# Reading an antibody interface with a DUF4286 protein

The target, a DUF4286 domain-containing protein from Bacteroidota: MILYNVTVSLDENIEADWLQWMKEDHIPKVMDTGMFVDRKIFKLLSHEQEGAITYAIQYFADSINHIHEYQEKYAEALQAQHTEKFKDKFVAFRTMLEHVD

The starting antibody Fv: VH: QVQLVQSGAEVKKPGASVKVSCKGSGYSLTKVAIHWVRQAPGQRLEWIGEIPAAVGLEKYNQKFKGRVTLTVDISASTAYMELSSLRSEDTAVYYCARIDPSTDIIALLIWGQGTLVTVSS VL: DVVMTQSPLSLPVTPGEPASISCRSSQSVVDSNGYTWLNWYLQKPGQSPQLLIYGVSDRASGVPDRFSGSGSGTDFTLKISRVEAEDVGVYYCMQDLKVPYTFGQGTKVEIK

Predicted starting complex, target first:
């Protein structure tokens, strides 16, 4: 099990619109690529920074190869949709983690 | 048990259109993209395009420049390839194909049986 | 487009002997994470293409171990250690990194 974790730091004034769009449009599209078997979304509650709100969007894949397919075939187009909608109002960071227990 | 079953052979005149269907069994098409590949008699395999059903990220081989349209009917678990303005050079066997996301194989593994399209004047 | 060039285009073999097929890509097919998007297919007479090898060297499920793939960069090889009668058909290399995804010309393997 591989975790593809997307950490997104938002301007606080877009949180409601961003969360609705993520739940109703963007996350479903990521899942509909067929590369991930599950997803979870978490709001960061610790180490808050002034004027910023941070979320972790976790996508779970059965193999690193599914993340390779996602990154090479889908990621750029889906990220561009996010950027077009929320231009200059967020930064994002991505990590891959292997489940070890 | 995962299969792709295509529509039957077609004979068309130049200038017509053809719409080939590809029905998935044992799964939902919303999970993976369907690719289309053709093979003219005695020629190499040629990739036409792909459609990842629900995400609106269709990709096309520019060789078909506006003549091909890929669609998916999610409720019917069926993908379609429509090729317009047919020419005799479009005579080929047309395949749909996909990966199997239950494995680590990220190459086209599951292929339909092929649909012969004959364009004759 | 990435041009895939196979050699030889025709390969008559005696059963039990080895076979080797070369494939060269006009551009690198290695992604930014180091995965190489190079596959091998067999199309037996009258059949749909069948995946043999993905990612240069990994055998698809159920493919016998007499098939092996190797290579790096732009030069790739498929080897059959001992050809059997059921191995006849046309072998294609394929890249699926850069749109349009492209196949080689094919290598027709037949029993002589």
């Amino acid at each position: 099990m591989i975790l593809y974790n997307v950490t997104v730091s938002l301007d606080e004034n877009i949180e409601a619109d961003w969360l609705q769009w993520m739940k109703e449009d963007h996350i479903p599209k990521v899942m509909d690529t067929g590369m991930f078997v599950d997803r979870k979304i978490f709001k960061l509650l610790s180490h808050e920074q002034e004027g910023a709100i941070t979320y972790a969007i976790q996508y779970f894949a059965d193999s690193i190869n599914h993340i390779h397919e996602y990154q090479e075939k889908y990621a750029e187009a889906l990220q561009a949709q996010h950027t077009e909608k929320f231009k200059d109002k967020f930064v994002a960071f991505r990590t891959m983690l292997e489940h070890v227990d | 048990q995962v299969q792709l079953v295509q529509s039957g052979a077609e004979v068309k005149k130049p200038g017509a259109s053809v719409k080939v269907s590809c029905k998935g069994s044992g799964y939902s098409l919303t999970k993976v993209a369907i690719h289309w590949v053709r093979q003219a008699p005695g020629q190499r395999l040629e990739w036409i395009g792909e459609i990842p059903a629900a995400v609106g990220l269709e990709k096309y081989n520019q060789k078909f420049k506006g003549r091909v349209t890929l669609t998916v009917d999610i409720s019917a678990s069926t993908a379609y390839m429509e090729l317009s303005s047919l020419r005799s050079e479009d005579t080929a066997v047309y395949y749909c194909a996909r990966i199997d996301p239950s494995t680590d194989i990220i190459a086209l593994l599951i292929w339909g049986q092929g649909t012969l399209v004959t364009v004759s004047s | 487009d990435v041009v895939m060039t196979q050699s030889p285009l025709s390969l008559p073999v005696t059963p039990g002997e080895p076979a080797s097929i070369s494939c060269r890509s006009s551009q690198s097919v290695v992604d930014s994470n180091g995965y190489t998007w190079l596959n091998w297919y067999l199309q037996k007479p009258g059949q749909s293409p069948q995946l043999l090898i993905y990612g240069v060297s990994d055998r698809a499920s159920g493919v016998p171990d007499r098939f092996s793939g190797s290579g790096s960069g732009t030069d790739f090889t498929l080897k059959i250690s001992r050809v059997e009668a059921e191995d006849v058909g046309v072998y294609y290399c394929m890249q699926d990194l850069k749109v349009p995804y492209t196949f080689g010309q094919g290598t027709k393997v037949e029993i002589k």

The site is mostly helical and joins two stretches of the target. One runs from K29 through D32 and T33 into a loop at G34 and M35. The other runs from S63 to L78 and presents polar N65, H66 and H68, charged E69, E72 and K73, and the more hydrophobic Y74, A77 and L78.

Binder residues carry the label VH or VL, and unlabelled residues are the target's. Numbering is sequential along each chain. Every structure and outcome here is computed rather than measured, with effects judged by comparing predicted interfaces. Each step mutates the current lead, initially the starting design, and is compared with it.

## 1. VH K31T

VH K31, in CDR-H1, makes a backbone-to-backbone hydrogen bond with target G34. If we make VH K31T, do we lose affinity?

Result: No, predicted affinity is about the same, and the lead is unchanged. The threonine rests against D32, which may offset the lost bond to G34.

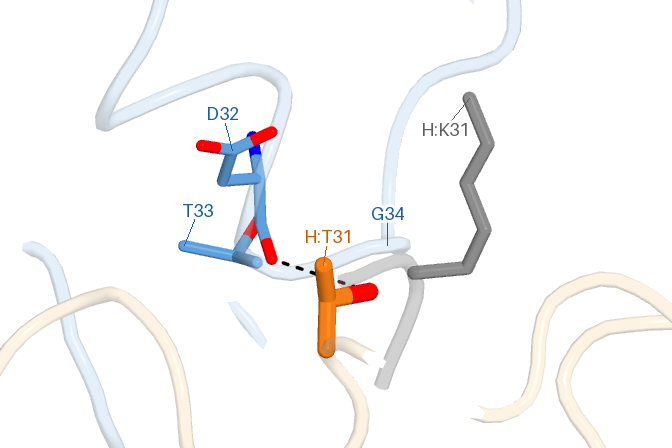
VH K31T beside target D32, T33 and G34, with the old side chain gray, the new one orange and target residues blue. Each close-up shows one of several predicted models, with close polar atoms joined by dashes; the text counts only contacts that most of the models share.

## 2. VH I106F and VL Y54A

VH I106, in CDR-H3, lies against N65 and E69, while framework residue VL Y54 grazes N65. Would VH I106F with VL Y54A strengthen the grip?

Result: No, the predicted grip is far weaker, and both are dropped. The antibody cannot be placed reliably. Crowding by phenylalanine or lost support from tyrosine could be responsible.

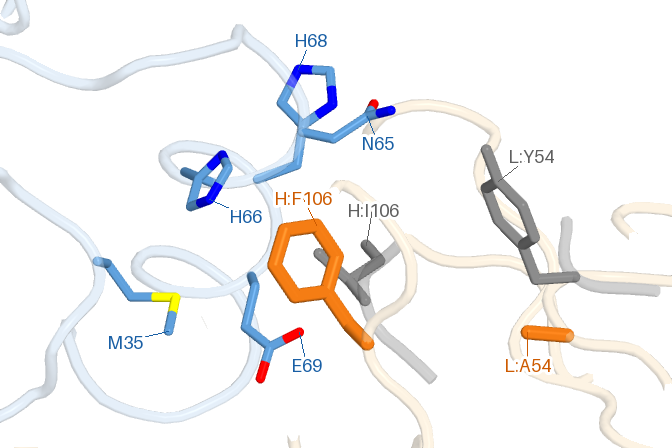
VH I106F and VL Y54A with target M35, N65, H66, H68 and E69.

## 3. VH E50L

VH E50, in CDR-H2, only brushes Y74. Will the target be bound less tightly after VH E50L?

Result: Yes, far less tightly in the prediction, so glutamate stays. No dependable binding arrangement emerges, and such a faint original contact does not explain the loss.

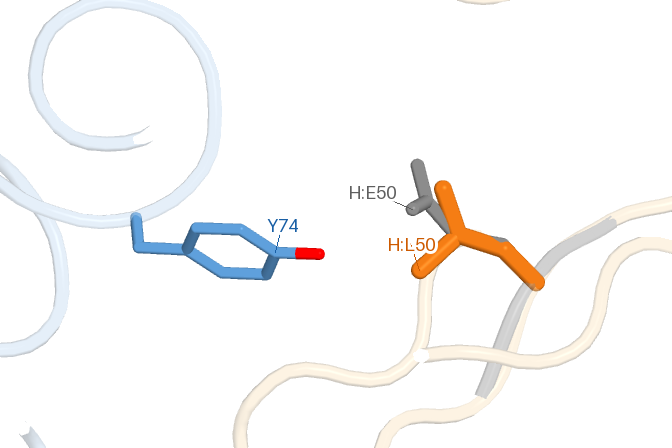
VH E50L, laid onto the earlier design's pose, near target Y74.

## 4. VL Y101L

VL Y101, in CDR-L3, lies against K73 and hydrogen-bonds to it. Is binding lost with VL Y101L?

Result: Yes, predicted binding declines, and tyrosine is kept. The variant's position on the target is uncertain. A shorter, branched leucine may support the long lysine side chain less well than a flat ring does.

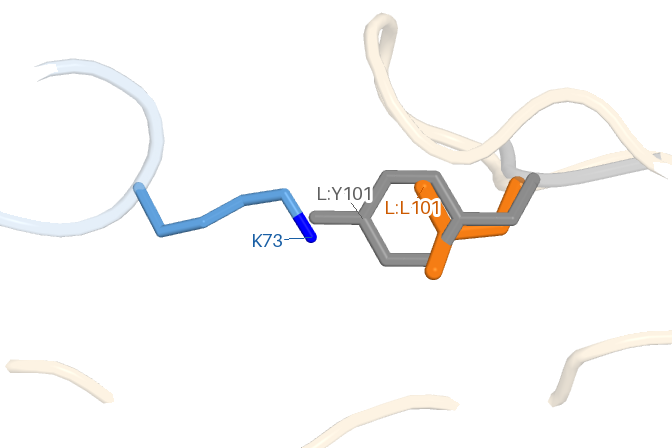
VL Y101L beside target K73.

## 5. VL Y35L

VL Y35, in CDR-L1, sits against H68. Does VL Y35L make a better or a worse binder?

Result: A worse binder, by prediction, so the lead stands. The modelled complex is too uncertain to show new contacts. Leucine's particular shape may fit poorly against the histidine.

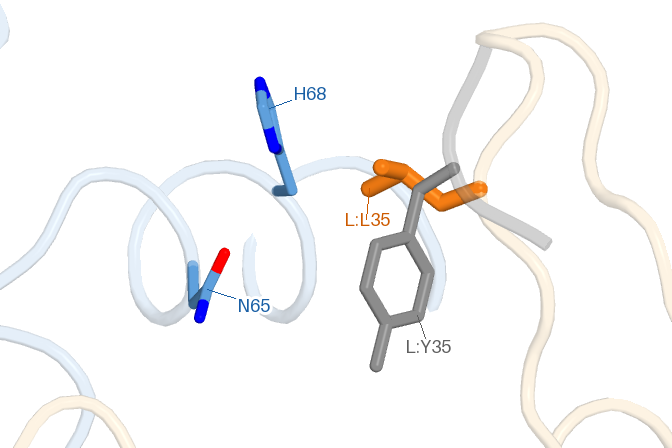
VL Y35L near target N65 and H68.

## 6. VH T30K and VH A54G

VH T30, in CDR-H1, skims D32, and VH A54, in CDR-H2, packs against it. If we make VH T30K and VH A54G, do we lose affinity?

Result: No, we gain predicted affinity, and both mutations enter the current lead. The glycine hardly reaches D32, and the lysine has no consistent partner in this model. A positive charge near the acidic D32 may help, but this step cannot separate the two changes.

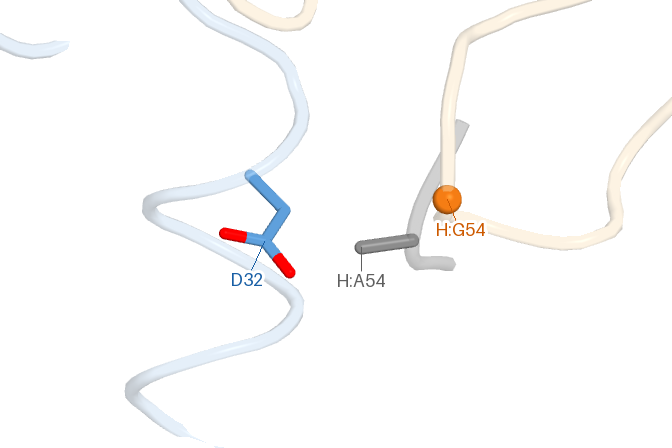
VH A54G beside target D32.

## 7. VL L97H

VL L97, in CDR-L3, rests on E72. Would VL L97H strengthen the grip?

Result: Yes, modelled binding strengthens, and the mutation is carried forward. Histidine hydrogen-bonds to E72, and a polar donor probably suits that carboxylate better than a hydrocarbon does. The gain comes even though VL D96 and VL Y101 lose their hydrogen bonds to K73.

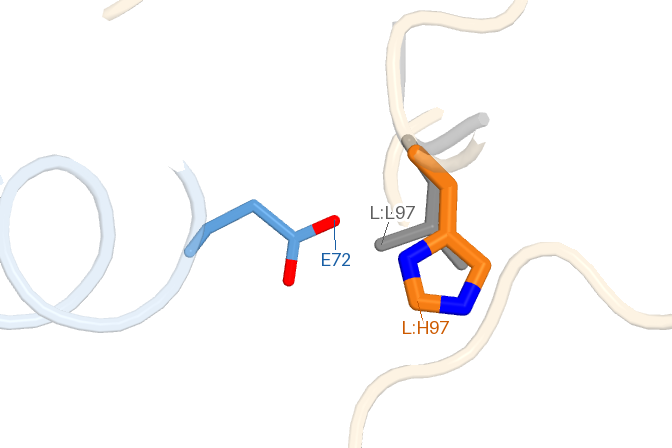
VL L97H beside target E72.

## 8. VH G54A

In the current lead, VH G54 lightly touches K29 and D32. Will the target be bound less tightly after VH G54A restores the alanine?

Result: No, about equally tightly in the prediction, and glycine stays. The methyl group meets D32 again without clear benefit. This hints that VH T30K mattered more in step 6, though the lead has changed since then.

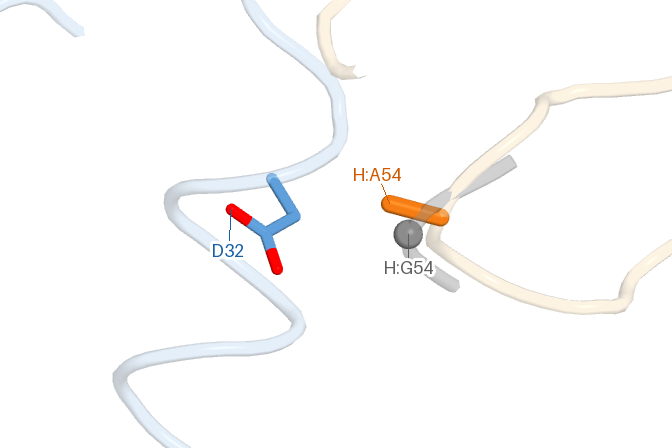
VH G54A beside target D32.

## 9. VH K31H and VH A33W

In CDR-H1, VH K31 touches G34 and bonds to its backbone, while VH A33 just reaches Y74. Is binding lost with VH K31H and VH A33W?

Result: Yes, computed binding declines sharply, and neither is kept. Histidine contacts D32. Tryptophan presses on D32, T33 and Y74 and hydrogen-bonds to the backbone of D32 and T33, while VL D96 regains its bond to K73.

However, VH P52 loses Y74, and VH K30 loses the packing and salt bridge it has with D32 in the current lead. The bulky ring may make its contacts by displacing neighbours, although it is not tested alone.

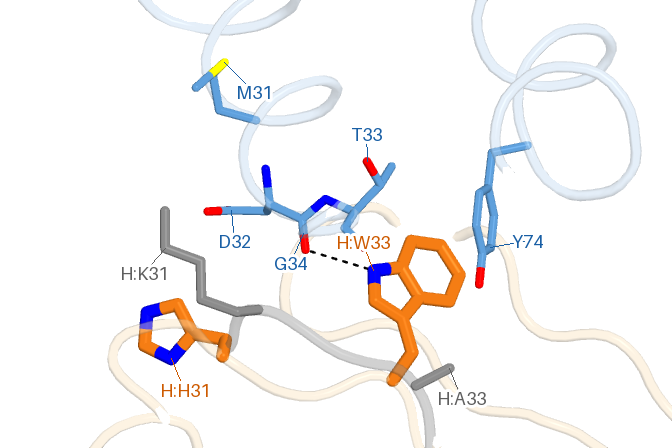
VH K31H and VH A33W with target M31, D32, T33, G34 and Y74.

## 10. VH D104L

VH D104, in CDR-H3, hydrogen-bonds to N65 through its backbone. Is the binder better or worse with VH D104L?

Result: It is predicted to be worse, so aspartate remains. The backbone bond survives, leaving the decline unexplained by contacts. Perhaps a small polar side chain suits this loop better.

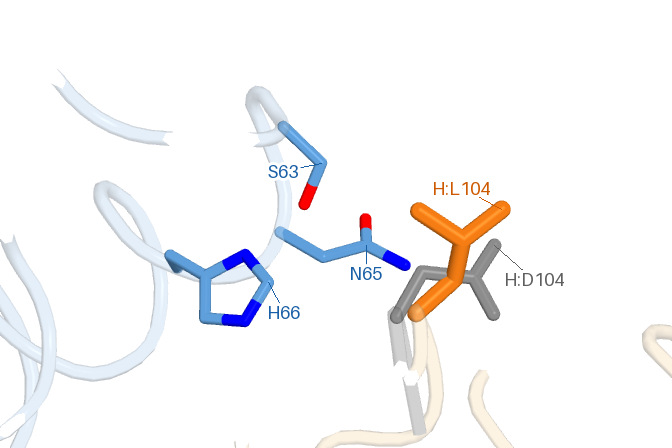
VH D104L near target S63, N65 and H66.

## 11. VL Y35I

VL Y35 still lies against H68. If we make VL Y35I, do we lose affinity?

Result: No, expected affinity is roughly kept, and the lead is unchanged. Isoleucine maintains the H68 contact, though VH I99 loses its packing against E69. An aromatic ring thus seems optional here. The contrast with leucine in step 5 may reflect branching or the different lead.

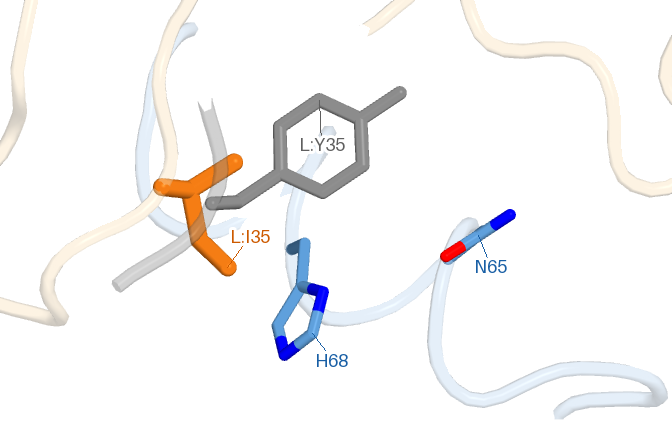
VL Y35I near target N65 and H68.

## 12. VL Y54K and VL D96K

VL Y54 brushes N65, and VL D96, in CDR-L3, has only glancing contact with E72 and K73. Would VL Y54K with VL D96K strengthen the grip?

Result: No, the predicted grip weakens greatly, and the pair is discarded. There is no trustworthy pose to inspect. As in step 2, a large loss accompanies replacement of VL Y54, which suggests a supporting role without proving one.

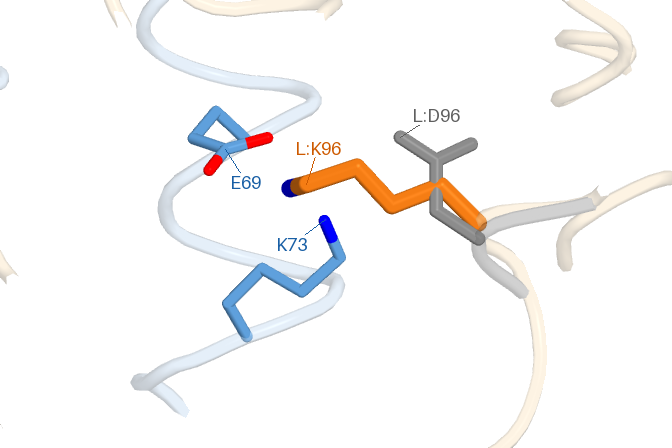
VL D96K, laid onto the earlier design's pose, near target E69 and K73.

## 13. VH P101G and VL Y101F

The backbone of VH P101, in CDR-H3, hydrogen-bonds to H66, and VL Y101 leans on K73. Will the target be bound less tightly after VH P101G and VL Y101F?

Result: Yes, much less tightly as modelled, so neither is adopted. Phenylalanine still meets K73, but glycine only skims H66. VH D104 gains packing against N65, while VH K30 loses its hold on D32 and VH V55 loses T33. A more flexible CDR-H3 is a plausible cause, though the missing tyrosine hydroxyl could contribute.

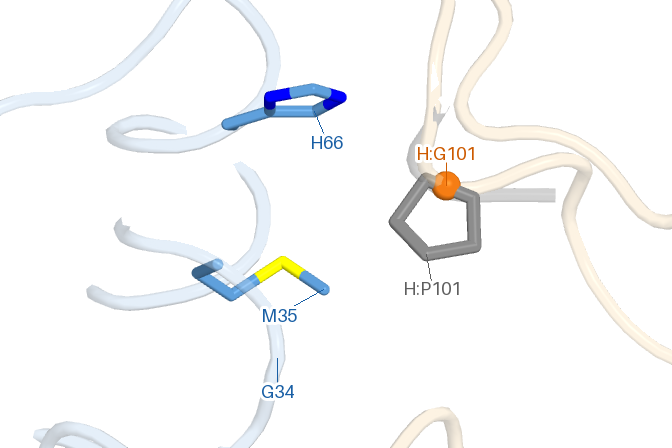
VH P101G near target G34, M35 and H66.

## 14. VL D96E

VL D96 sits at the edge of contact with E72 and K73. Is binding lost with VL D96E?

Result: No, predicted binding is preserved at about the same level, and the lead keeps aspartate. The longer glutamate packs against K73 and forms a salt bridge with it, but also approaches the negative E69. Attraction and repulsion may cancel.

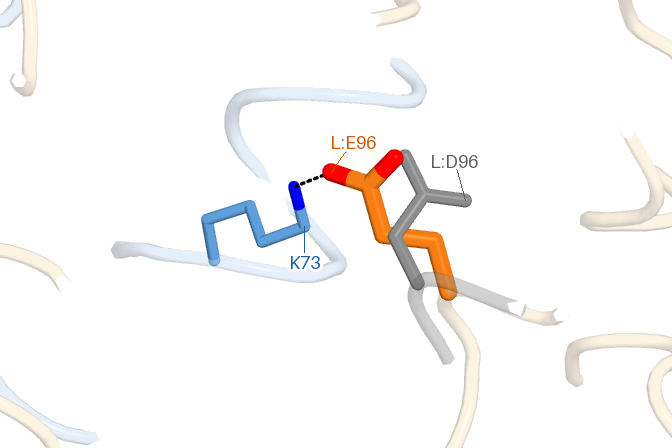
VL D96E beside target K73.

## 15. VH K30N

VH K30 lies against D32 and forms a salt bridge with it. Does VH K30N give a better or a worse binder?

Result: Neither; predicted binding stays comparable, and lysine remains. Asparagine scarcely contacts D32, so the salt bridge appears dispensable. Charge alone is therefore an unlikely explanation for step 6.

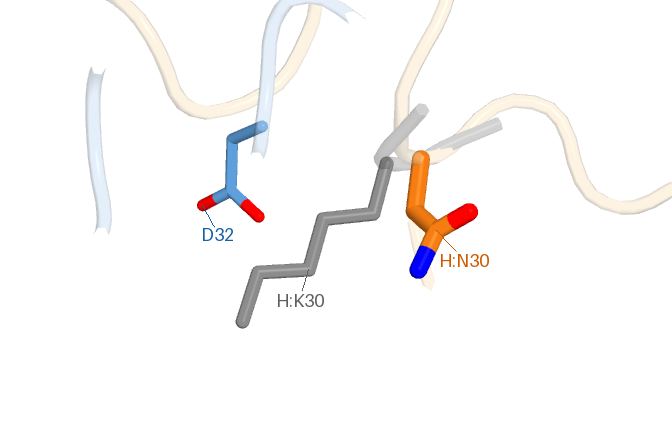
VH K30N beside target D32.

## 16. VL W37Y

VL W37, in CDR-L1, spreads across H68, E69, E72 and K73. If we make VL W37Y, do we lose affinity?

Result: Yes, predicted affinity falls steeply, and tryptophan stays. The variant finds no convincing placement. Tyrosine's smaller ring probably cannot span neighbouring helical turns as the indole does.

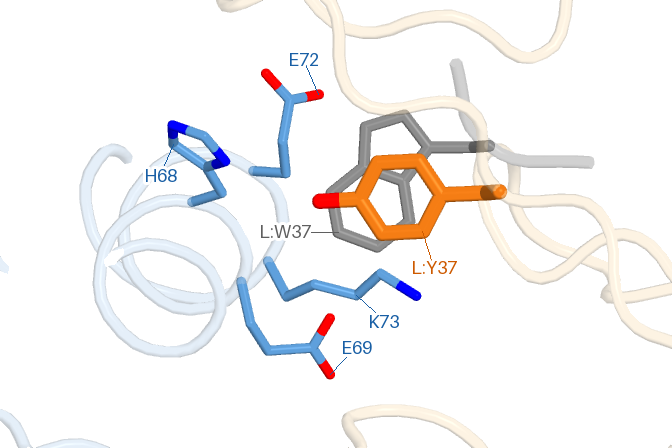
VL W37Y with target H68, E69, E72 and K73.

## 17. VH L57F and VL D96R

VH L57, in CDR-H2, covers A77 and L78, while VL D96 grazes E72 and K73. Would VH L57F with VL D96R strengthen the grip?

Result: No, computed binding stays roughly where it was, and the lead stands. Phenylalanine keeps both contacts and reaches Q81. Arginine forms a salt bridge with E69 and adds packing and a backbone hydrogen bond to K73, but brings its positive charge close to that lysine.

Elsewhere, VL Y101 regains its bond to K73 and VH V55 loses T33. As in step 14, the target's mixed charges may limit any benefit.

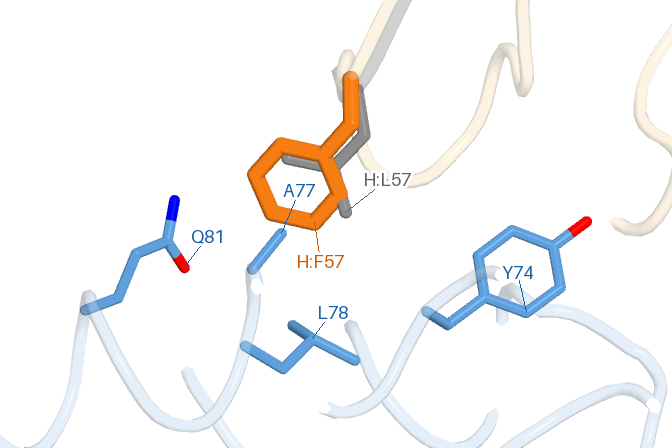
VH L57F with target Y74, A77, L78 and Q81.

## 18. VH P52H

VH P52, in CDR-H2, rests against Y74. Will the target be bound less tightly after VH P52H?

Result: No, it is predicted to be bound far more tightly, and this variant becomes the current lead. Histidine keeps the Y74 contact, packs against T33 and hydrogen-bonds to the backbone of D32 and T33. VH L57 now reaches Y74 and VH P101 reaches M35, while VH V55 gives up D32. The polar ring probably helps by linking both stretches of the site through bonds that proline's side chain cannot make.

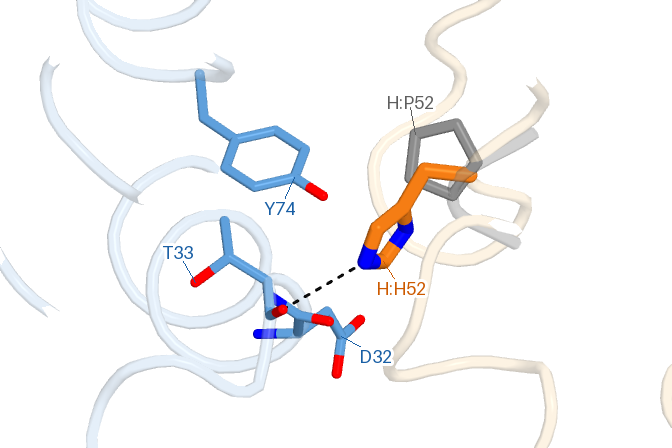
VH P52H with target D32, T33 and Y74.

## What this target wants from a binder

The best design carries VH T30K, VH P52H, VH A54G and VL L97H. It is predicted to bind far better than the start, and its interface is modelled with confidence.

Its sequence: VH: QVQLVQSGAEVKKPGASVKVSCKGSGYSLKKVAIHWVRQAPGQRLEWIGEIHAGVGLEKYNQKFKGRVTLTVDISASTAYMELSSLRSEDTAVYYCARIDPSTDIIALLIWGQGTLVTVSS VL: DVVMTQSPLSLPVTPGEPASISCRSSQSVVDSNGYTWLNWYLQKPGQSPQLLIYGVSDRASGVPDRFSGSGSGTDFTLKISRVEAEDVGVYYCMQDHKVPYTFGQGTKVEIK

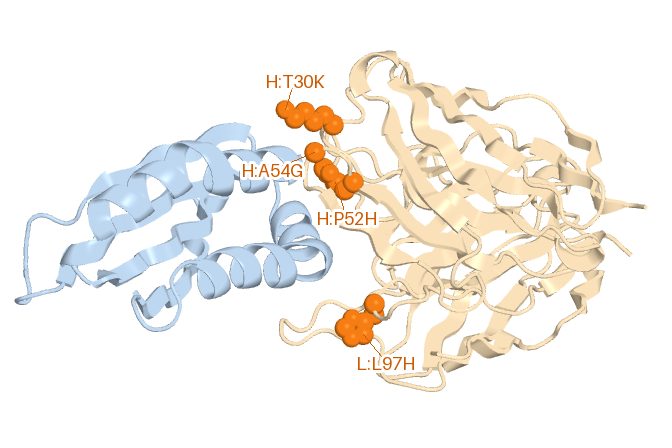
The whole final complex, with the target pale blue, the binder pale orange and side chains that differ from the start as orange spheres.

The predictions favor histidine at VH 52, joining the D32 and T33 backbone to Y74, and at VL 97, offering a hydrogen bond to E72. Along the helix they favor the broad ring of VL W37 and the tyrosine at VL 101 against K73. VH V55 and VH L57 supply hydrophobic cover around Y74, A77 and L78. CDR-H3 holds N65 and H66 through its backbone, with aspartate preferred to leucine at VH 104 and proline probably worth keeping at VH 101.

The models allow some freedom at VH 30, 31 and 54. VL 35 accepts isoleucine, although leucine fares worse. At VL 96, a salt bridge brings no clear gain, apparently because E69 and K73 place opposite charges side by side.

The predictions argue against shrinking VL W37 or putting leucine at VH 50, despite that position's faint contact. They also suggest caution over adding bulk at VH 33 or 106 and replacing VL Y54, though that evidence comes only from paired mutations.